A lysine, with a long hydrocarbon stem and a charged tip, lies at the start of the strand that this antibody Fv is modelled to grip. The target is a nucleotidyltransferase domain-containing protein from Methanomicrobiales. All structures and outcomes here are computed predictions, and none has been measured in an experiment.

Target sequence: MTDSALSRIIDVVVRTLDPDTIILFGSRARGDAREDSDFDICVLKDGITKRRPLARKLYRALYGVGAPVELIVETPGVFVKNKDNPHLIYRDIARYGKVVYEKPHTG

Starting Fv: VH: QVQLVQSGAEVKKPGSSVKVSCKASGYDFDFDYMHWVRQAPGQGLEWIGVILPATGKTAYNQKFKGRATITADKSTSTAYMELSSLRSEDTAVYYCARLSSNVASIPGILDVWGQGTLVTVSS VL: QIQLTQSPSSLSASVGDRVTITCSASSSVSYMYWYQQKPGKAPKAWIYKTSNLYSGVPSRFSGSGSGTDYTLTISSLQPEDFATYYCQQLGLYSGTFGGGTKVEIK

This is the structural model for those sequences.
């Protein structure tokens, strides 16, 4: 029975924002993480107009999840537009990220 | 090289259970999705369910809920599918197949399949 | 929950023929996936995200469609194309298959 920090993080994010996609990136996705490394989490949700309030809401909801989490909250469109830009984190996410959640798609 | 190697053929009696294993190598087992698919003799492909080993989260075809249990052992890079209360209609080849989770990788298809495990249910 | 209906269930055609296989979904989907399977073998990835050929798939194959209606087309059938072709609705936590279309060469 796995009660992983990642599973708890995903559950909180899904419950809080109903996102389109959650991507794990950074050292844990690349396989060079230490046990105490942050979970670097990119949350994609269409229709975001105010990113800072959503990020604050999500950090608050993650309180007590039992692991350090670093968040990026973004729209799928901005992510796709910037995924090849070597000066932005989006390229690292696009190259090494692992999709750990995707909202069921109905059309 | 990416490879999925399944356990050997099994002959089972009705009412018993079977547990098929699928050992992965050559990729990051924890973060890719492992799907299970079966095919009865002369019939089409039938999706059973899926697990993400990193979280243990599963989903099942409604037809198999209550009888199928999919698990993963990260320490051995091995996924398992157990089917209980076996009937003759469960006679099939059972496959494991990988779906890559990598944002950059080959998009969204079951690209690596195990060799299949024949499970025969007869009295 | 979603159902996929393939048609025809089987067909027989000559080398050089144009062959079209259809897959209809019970509700709208974003993409369709296709597999080729030969007797005694595991299925092979064939077409992903509706229209993209998987590595090694000959250019005589194509895929198209949107919404509920999707097709796989072979522009000029070859002897090595006899197989059963399956469509699939595939997500991270879903994977419904169509019933398959068996292509036989005369």
């Amino acid at each position: 029975m796995t009660d992983s920090a990642l599973s708890r993080i995903i559950d909180v994010v899904v419950r809080t924002l109903d996102p389109d996609t959650i991507i794990l990136f950074g050292s844990r996705a690349r396989g060079d993480a230490r046990e105490d490394s942050d979970f670097d989490i990119c949350v994609l949700k269409d229709g975001i107009t105010k990113r800072r309030p959503l990020a604050r809401k999500l950090y608050r909801a993650l309180y007590g999840v039992g692991a350090p989490v670093e968040l990026i909250v973004e729209t799928p469109g901005v992510f796709v537009k910037n995924k090849d830009n070597p000066h932005l984190i989006y390229r690292d996410i696009a190259r090494y990220g692992k999709v750990v959640y995707e909202k069921p798609h109905t059309g | 090289q990416v490879q999925l190697v399944q356990s050997g053929a099994e002959v089972k009696k009705p009412g018993s259970s079977v547990k098929v294993s699928c050992k992965a190598s050559g990729y990051d087992f924890d973060f890719d999705y492992m799907h299970w698919v079966r095919q009865a003799p002369g019939q089409g492909l039938e999706w059973i369910g899926v697990i993400l080993p990193a979280t243990g989260k599963t989903a099942y075809n409604q037809k198999f809920k209550g009888r199928a249990t999919i698990t993963a052992d990260k320490s051995t890079s091995t996924a398992y599918m157990e089917l209980s209360s076996l009937r003759s209609e469960d006679t099939a080849v059972y496959y494991c197949a990988r779906l890559s989770s990598n944002v950059a990788s080959i998009p969204g298809i079951l690209d690596v399949w195990g060799q299949g495990t024949l499970v025969t249910v007869s009295s | 929950q979603i159902q996929l209906t393939q048609s025809p269930s089987s067909l027989s055609a000559s080398v050089g023929d144009r062959v079209t296989i259809t897959c209809s979904a019970s509700s709208s989907v974003s993409y369709m996936y296709w597999y080729q399977q030969k007797p005694g073998k595991a299925p092979k990835a064939w077409i992903y995200k509706t229209s993209n050929l998987y590595s090694g798939v000959p250019s005589r194959f194509s895929g198209s469609g949107s919404g509920t209606d999707y097709t796989l087309t072979i522009s000029s059938l070859q002897p090595e194309d006899f197989a059963t072709y399956y469509c699939q609705q595939l997500g991270l936590y879903s994977g419904t298959f169509g019933g398959g279309t068996k292509v036989e060469i005369k």

Binder residues are marked HC (heavy chain) or LC (light chain) and numbered sequentially along each chain.

The lysine is target Lys98. Initially, HC Phe31 rests against it and target Leu24. Further along the target strand, HC Tyr33 hydrogen-bonds to the backbone of Val99 and Val100, HC Ser101 pairs backbone to backbone with Val99, HC Leu52 covers Val100, and LC Leu92 meets Tyr101 and Glu102. HC Val103 sits in a pocket formed by target Ile23, Phe79, Ala94 and Gly97, while HC Thr55 leans on a target helix at Leu6 and Ser7.

The first variant has isoleucine in place of HC Phe31, threonine in place of LC Ser30 and isoleucine in place of LC Leu92. It is far inferior by the score, and no reliable complex is predicted. Beta-branched isoleucine may poorly replace the ring over target Leu24 and Lys98, or the leucine beside target Tyr101, but the mutations cannot be judged separately. The starting design remains the parent sequence.

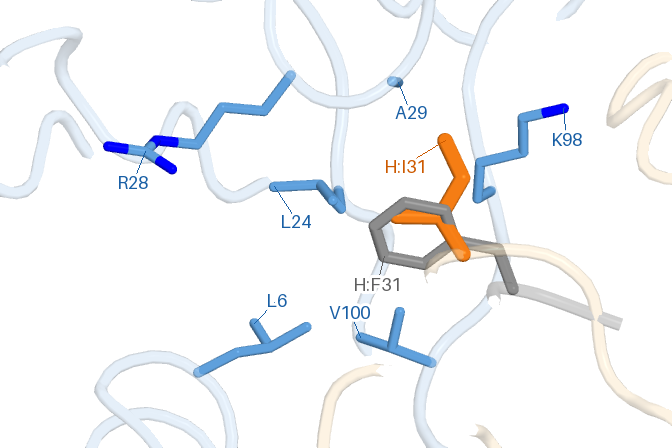
Isoleucine in place of HC Phe31 near target Leu24 and Lys98, with the old side chain gray, the new one orange and target residues blue. Here and below, any dashes link polar atoms that lie close in one sampled model; the discussion ignores those that don't recur across predictions.

With asparagine in place of HC Asp28, phenylalanine in place of HC Leu52 and threonine in place of HC Asn102, the modelled interaction gets stronger. In CDR-H3, HC Thr102 hydrogen-bonds to target Lys98, which the old asparagine only grazed, and HC Asp32 gains a salt bridge to the same lysine. HC Phe52 keeps the contact with target Val100, and HC position 28 stays peripheral. Better polar partners for the lysine and a broader hydrophobic side chain over the valine may both help. All three mutations enter the parent sequence.

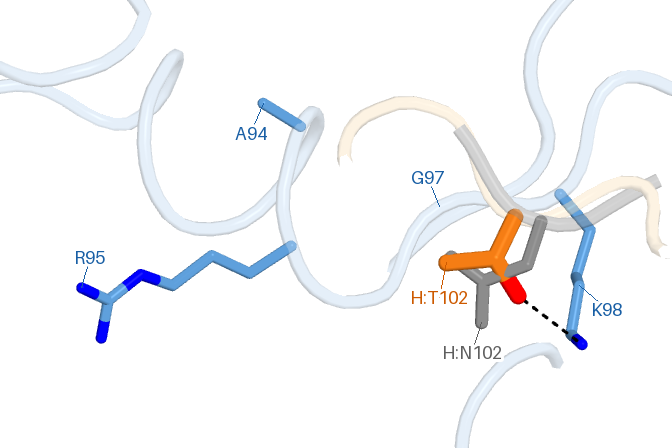
Threonine in place of HC Asn102, beside target Ala94, Arg95, Gly97 and Lys98.

Leucine in place of HC Asp32, together with arginine in place of HC Ser101, makes the modelled interaction much weaker. The Fv cannot be placed with confidence, so any explanation rests on the parent's contacts. Leucine cannot form the salt bridge to target Lys98, and arginine would bring bulk and positive charge near that lysine. Neither is kept.

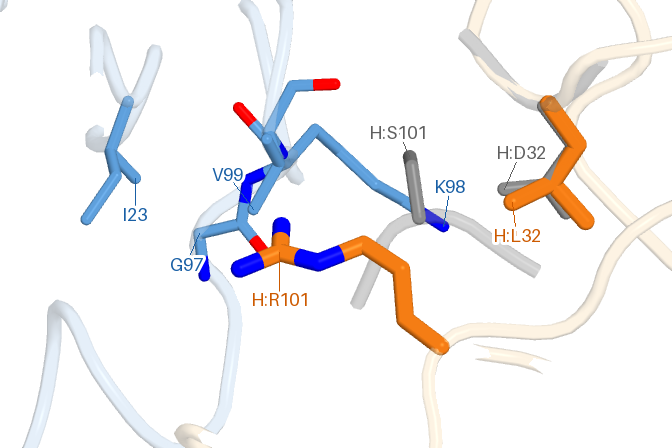
Arginine in place of HC Ser101 and leucine in place of HC Asp32, laid onto the parent's pose near target Lys98 and Val99.

Serine in place of HC Ala104 leaves the score about level. The backbone hydrogen bond to target Ala94 survives, as suits a contact that needs no particular side chain. Packing against Ala94 lapses, as does the bond from HC Tyr33 to target Val100, apparently at little cost. The parent sequence retains alanine.

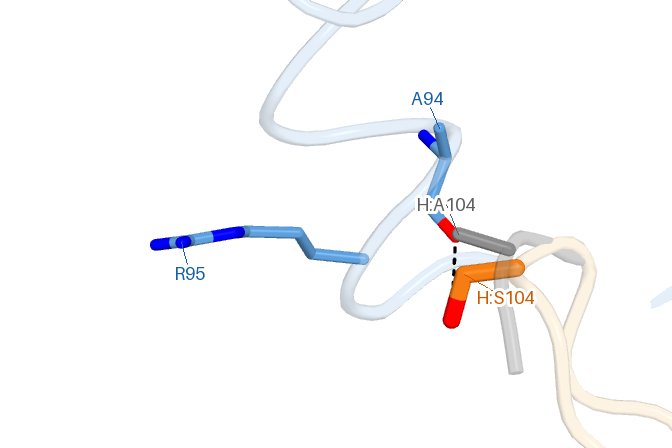
Serine in place of HC Ala104, next to target Ala94 and Arg95.

With arginine in place of HC Lys57, the modelled interaction is essentially unchanged. This CDR-H2 lysine only brushes target Met1, and arginine finds no lasting partner, so the exchange of positive side chains seems too remote to matter. It is not carried forward.

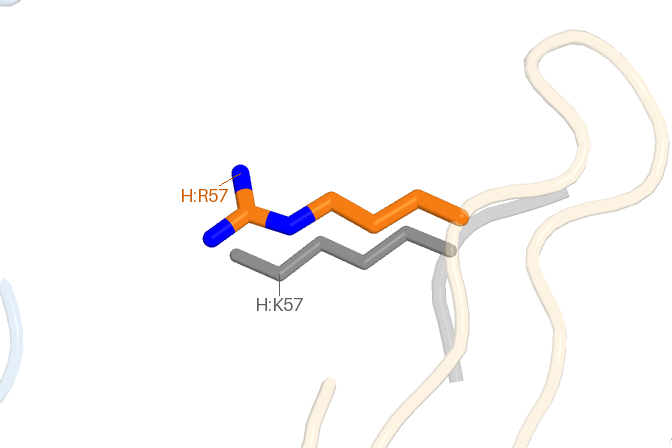
Arginine in place of HC Lys57, with no target residue near enough to draw.

A variant with tyrosine in place of HC Phe31 and aspartate in place of HC Ser101 is far inferior by the score. The tyrosine stays on target Leu6 and Leu24 but trades Lys98 for Arg28. The aspartate forms a salt bridge with target Lys98, yet loses the backbone bond to Val99. HC Thr102 also loses its bond to the lysine, and HC Val103 parts from target Ile23 and Phe79, although LC Leu92 gains contact with target Val99. The new charge pair appears not to compensate for an unseated CDR-H3, and both mutations are dropped.

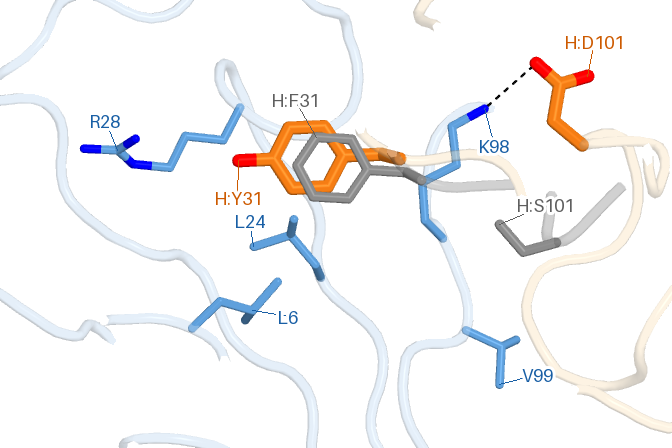
Tyrosine in place of HC Phe31 and aspartate in place of HC Ser101, among target Leu6, Leu24, Arg28, Lys98 and Val99.

Tyrosine in place of HC Asp32, valine in place of HC Ala54 and threonine in place of HC Ser101 greatly weaken the modelled interaction. No dependable pose emerges. Target Lys98 is deprived of its acidic partner, threonine may crowd the pairing with target Val99, and valine adds bulk near target Ser4 and Leu6. Any of these could contribute, and the parent sequence stands.

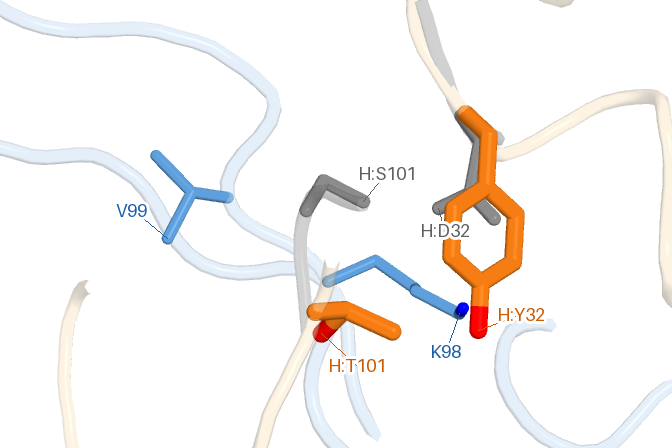
Threonine in place of HC Ser101 and tyrosine in place of HC Asp32, superimposed on the parent's pose beside target Lys98 and Val99.

Isoleucine in place of HC Val103 is, on its own, far inferior by the score. Valine fits among target Ile23, Phe79, Ala94 and Gly97 and makes a backbone hydrogen bond with Gly97. Isoleucine lies against only Ile23 and Val99 and lacks that bond. The bonds from HC Tyr33 to target Val100 and from HC Thr102 to target Lys98 also disappear. The pocket seems too tight for one extra methylene group, which would explain the disturbance spreading to other contacts. Valine stays.

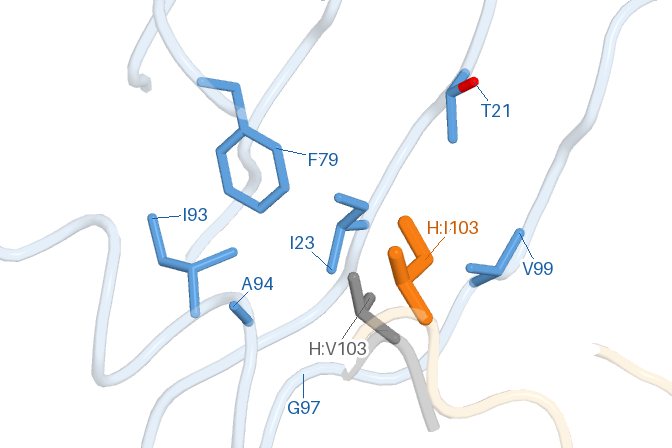
Isoleucine in place of HC Val103, with target Ile23, Phe79, Ala94, Gly97 and Val99.

Combining asparagine in place of HC Gly108 with phenylalanine in place of LC Tyr93 gives a variant superior by the score. The asparagine just reaches target Glu102, where glycine had no stable contact, and neither ring at LC position 93 engages the target consistently. Meanwhile HC Phe31 leaves target Leu6, HC Asp32 loses its salt bridge, and HC Tyr33 loses its bond to target Val100. The contacts do not explain the gain. Both mutations join the parent sequence.

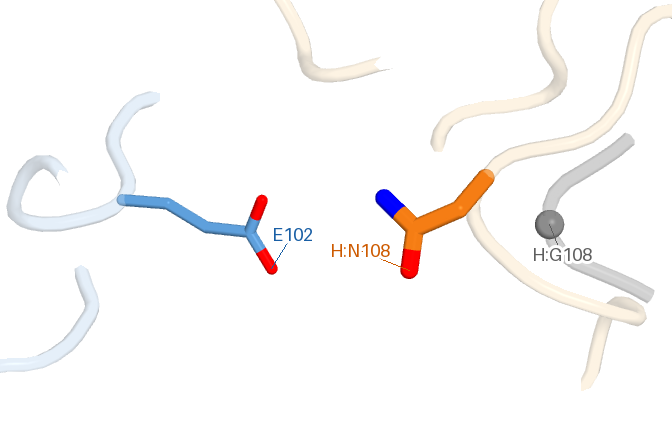
Asparagine in place of HC Gly108, near target Glu102.

The modelled interaction with glycine in place of HC Phe52 gets much weaker. The CDR-H2 ring covered target Val100, whereas glycine holds no contact, and a new hydrogen bond from LC Ser30 to target His105 does not make up the difference. Since leucine and phenylalanine both reach the valine, the likely need is a substantial hydrophobic side chain, though glycine may also loosen the loop. Phenylalanine is retained.

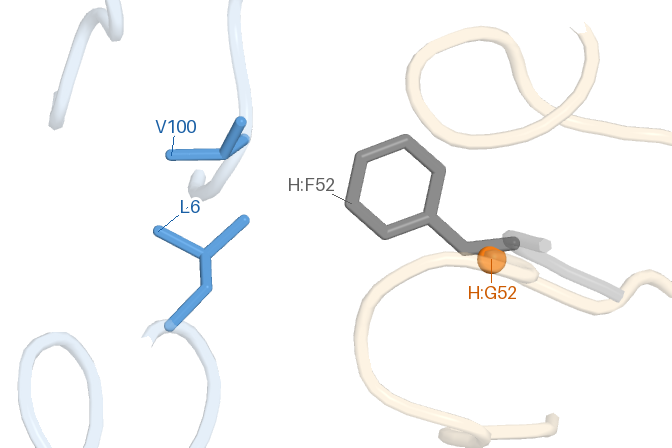
Glycine in place of HC Phe52, opposite target Leu6 and Val100.

Methionine in place of HC Ser101 and valine in place of LC Leu92 produce a variant far inferior by the score, with no trustworthy model of the complex. In the parent, the serine lies against target Lys98 while bonding to the Val99 backbone, which may leave little room for methionine. The shorter valine may also fall short of target Tyr101 and Glu102. The pair is discarded.

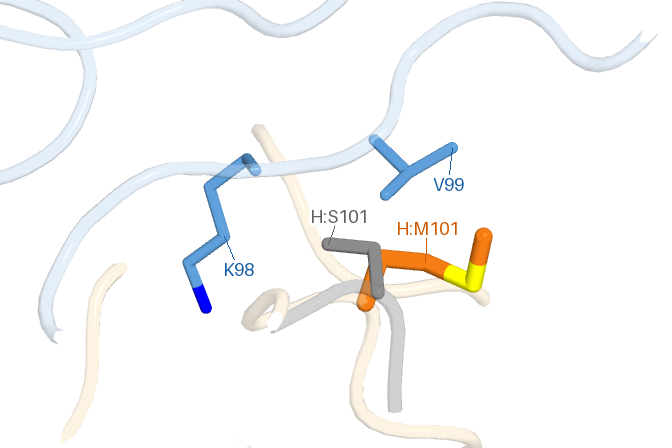
Methionine in place of HC Ser101, alongside target Lys98 and Val99.

With arginine in place of HC Thr55 and histidine in place of HC Gly56, the modelled interaction becomes far weaker. Arginine gives up threonine's contacts with target Leu6 and Ser7, reaching instead to Ile10 and forming a salt bridge with Asp11. Histidine meets target Thr2, where glycine had no steady partner. These additions may be worth less than a compact fit against the helix, or the CDR-H2 turn may need glycine's backbone freedom. The parent sequence is unchanged.

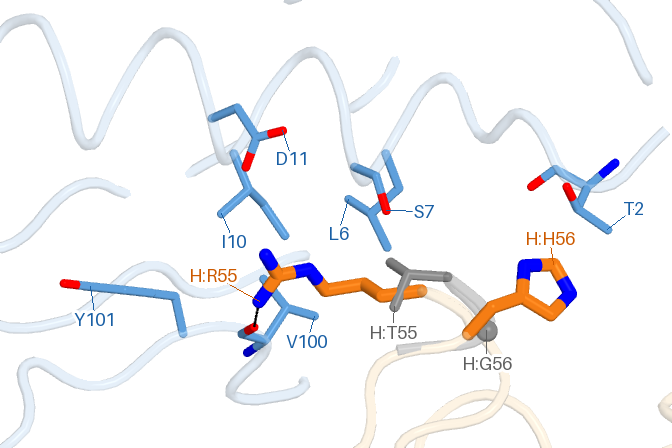
Arginine in place of HC Thr55 and histidine in place of HC Gly56, near target Thr2, Leu6, Ser7, Ile10 and Asp11.

Pairing arginine in place of HC Thr55 with aspartate in place of HC Ser101 is also far inferior by the score. No convincing pose is found, so neither of the salt bridges seen earlier for these side chains can be assumed. Disturbing both the helix contact at target Leu6 and Ser7 and the strand pairing at target Val99 is a plausible cause. Neither mutation is adopted.

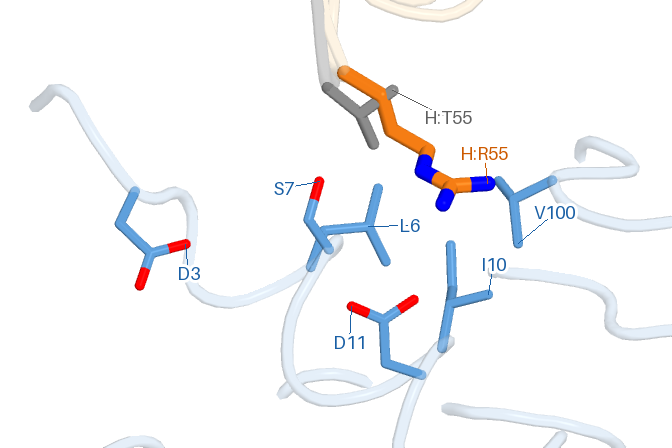
Arginine in place of HC Thr55, facing target Leu6, Ser7, Ile10 and Asp11.

Aspartate in place of HC Tyr33 and proline in place of HC Phe52 leave the modelled interaction much weaker, and the Fv's placement is uncertain. Aspartate is probably too short to reproduce tyrosine's hydrogen bond to the target Val99 backbone, and it normally cannot donate one. Proline removes the ring over target Val100 and constrains the binder's backbone. Both are set aside.

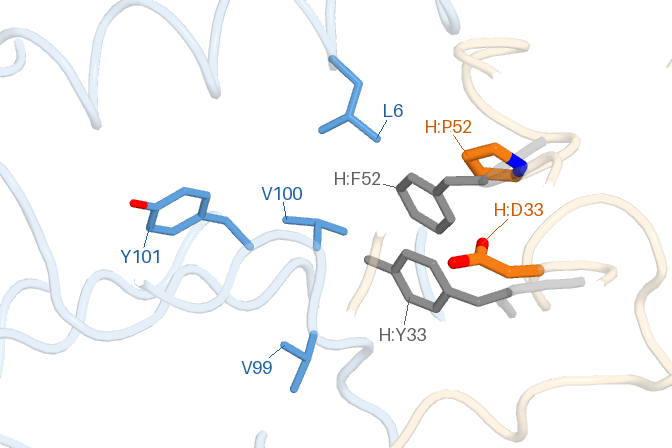
Aspartate in place of HC Tyr33 and proline in place of HC Phe52, by target Leu6, Val99, Val100 and Tyr101.

Asparagine in place of HC Ser100 makes the modelled interaction stronger. Serine had no persistent contact, and asparagine only skims target Lys98. Around it, however, HC Asp32 regains its salt bridge to that lysine, while HC Ser101 stops pressing against it. The benefit may therefore be indirect, with the neutral amide helping to position the lysine toward its acidic partner. This mutation becomes part of the parent sequence.

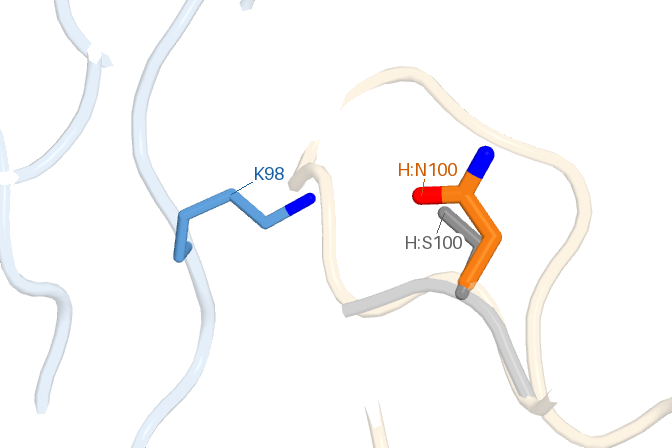
Asparagine in place of HC Ser100, close to target Lys98.

A variant carrying serine in place of HC Thr55 and isoleucine in place of HC Val103 is far inferior by the score and yields no reliable complex. Serine lacks a methyl group that may help threonine sit against target Leu6 and Ser7. The isoleucine was already very costly alone in an earlier parent and could account for the loss, so serine's own effect is unknown. Neither is kept.

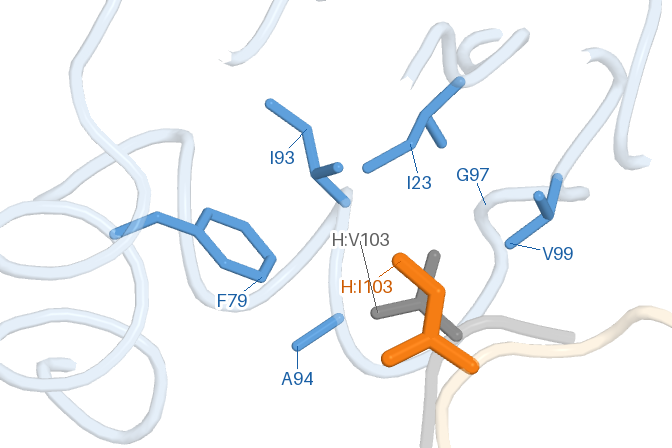
Isoleucine in place of HC Val103, among target Ile23, Phe79, Ile93, Ala94, Gly97 and Val99.

The best design overall carries HC Asn28, Phe52, Asn100, Thr102 and Asn108, plus LC Phe93. It is far superior to the start by the score, and its interface is predicted with confidence.

Final Fv: VH: QVQLVQSGAEVKKPGSSVKVSCKASGYNFDFDYMHWVRQAPGQGLEWIGVIFPATGKTAYNQKFKGRATITADKSTSTAYMELSSLRSEDTAVYYCARLNSTVASIPNILDVWGQGTLVTVSS VL: QIQLTQSPSSLSASVGDRVTITCSASSSVSYMYWYQQKPGKAPKAWIYKTSNLYSGVPSRFSGSGSGTDYTLTISSLQPEDFATYYCQQLGLFSGTFGGGTKVEIK

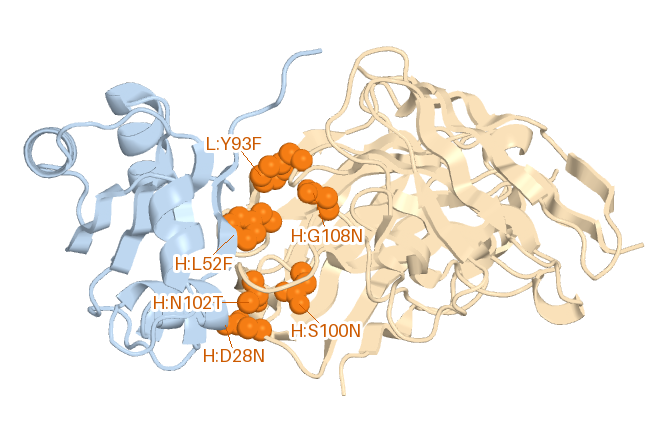
The whole final complex, with the target pale blue, the binder pale orange and side chains that differ from the start as orange spheres.

The predictions favor a binder that follows the backbone of the target strand and surrounds Lys98. HC Tyr33 bonds to target Val99 and Val100, and a small serine at HC position 101 pairs with Val99. The lysine is served by an acid at HC position 32, a hydrogen-bonding threonine at 102 and a nearby asparagine at 100, with HC Phe31 lying against it and target Leu24 and Arg28.

Around this core, they favor valine at HC position 103 in the pocket by target Ile23 and Phe79, and a large hydrophobic residue at HC position 52 over target Val100. The best design also keeps compact HC Thr55 on the helix and LC Leu92 on target Tyr101 and Glu102, though neither is tested alone. Alanine or serine suffices at HC position 104 for the backbone bond to target Ala94.

The clearest things to avoid are isoleucine at HC position 103 and removing the side chain at 52. Larger residues at HC position 101 are also suspect, since every variant with one fares far worse, though always alongside other mutations. New salt bridges that come at the expense of backbone pairing or close packing are not predicted to pay off.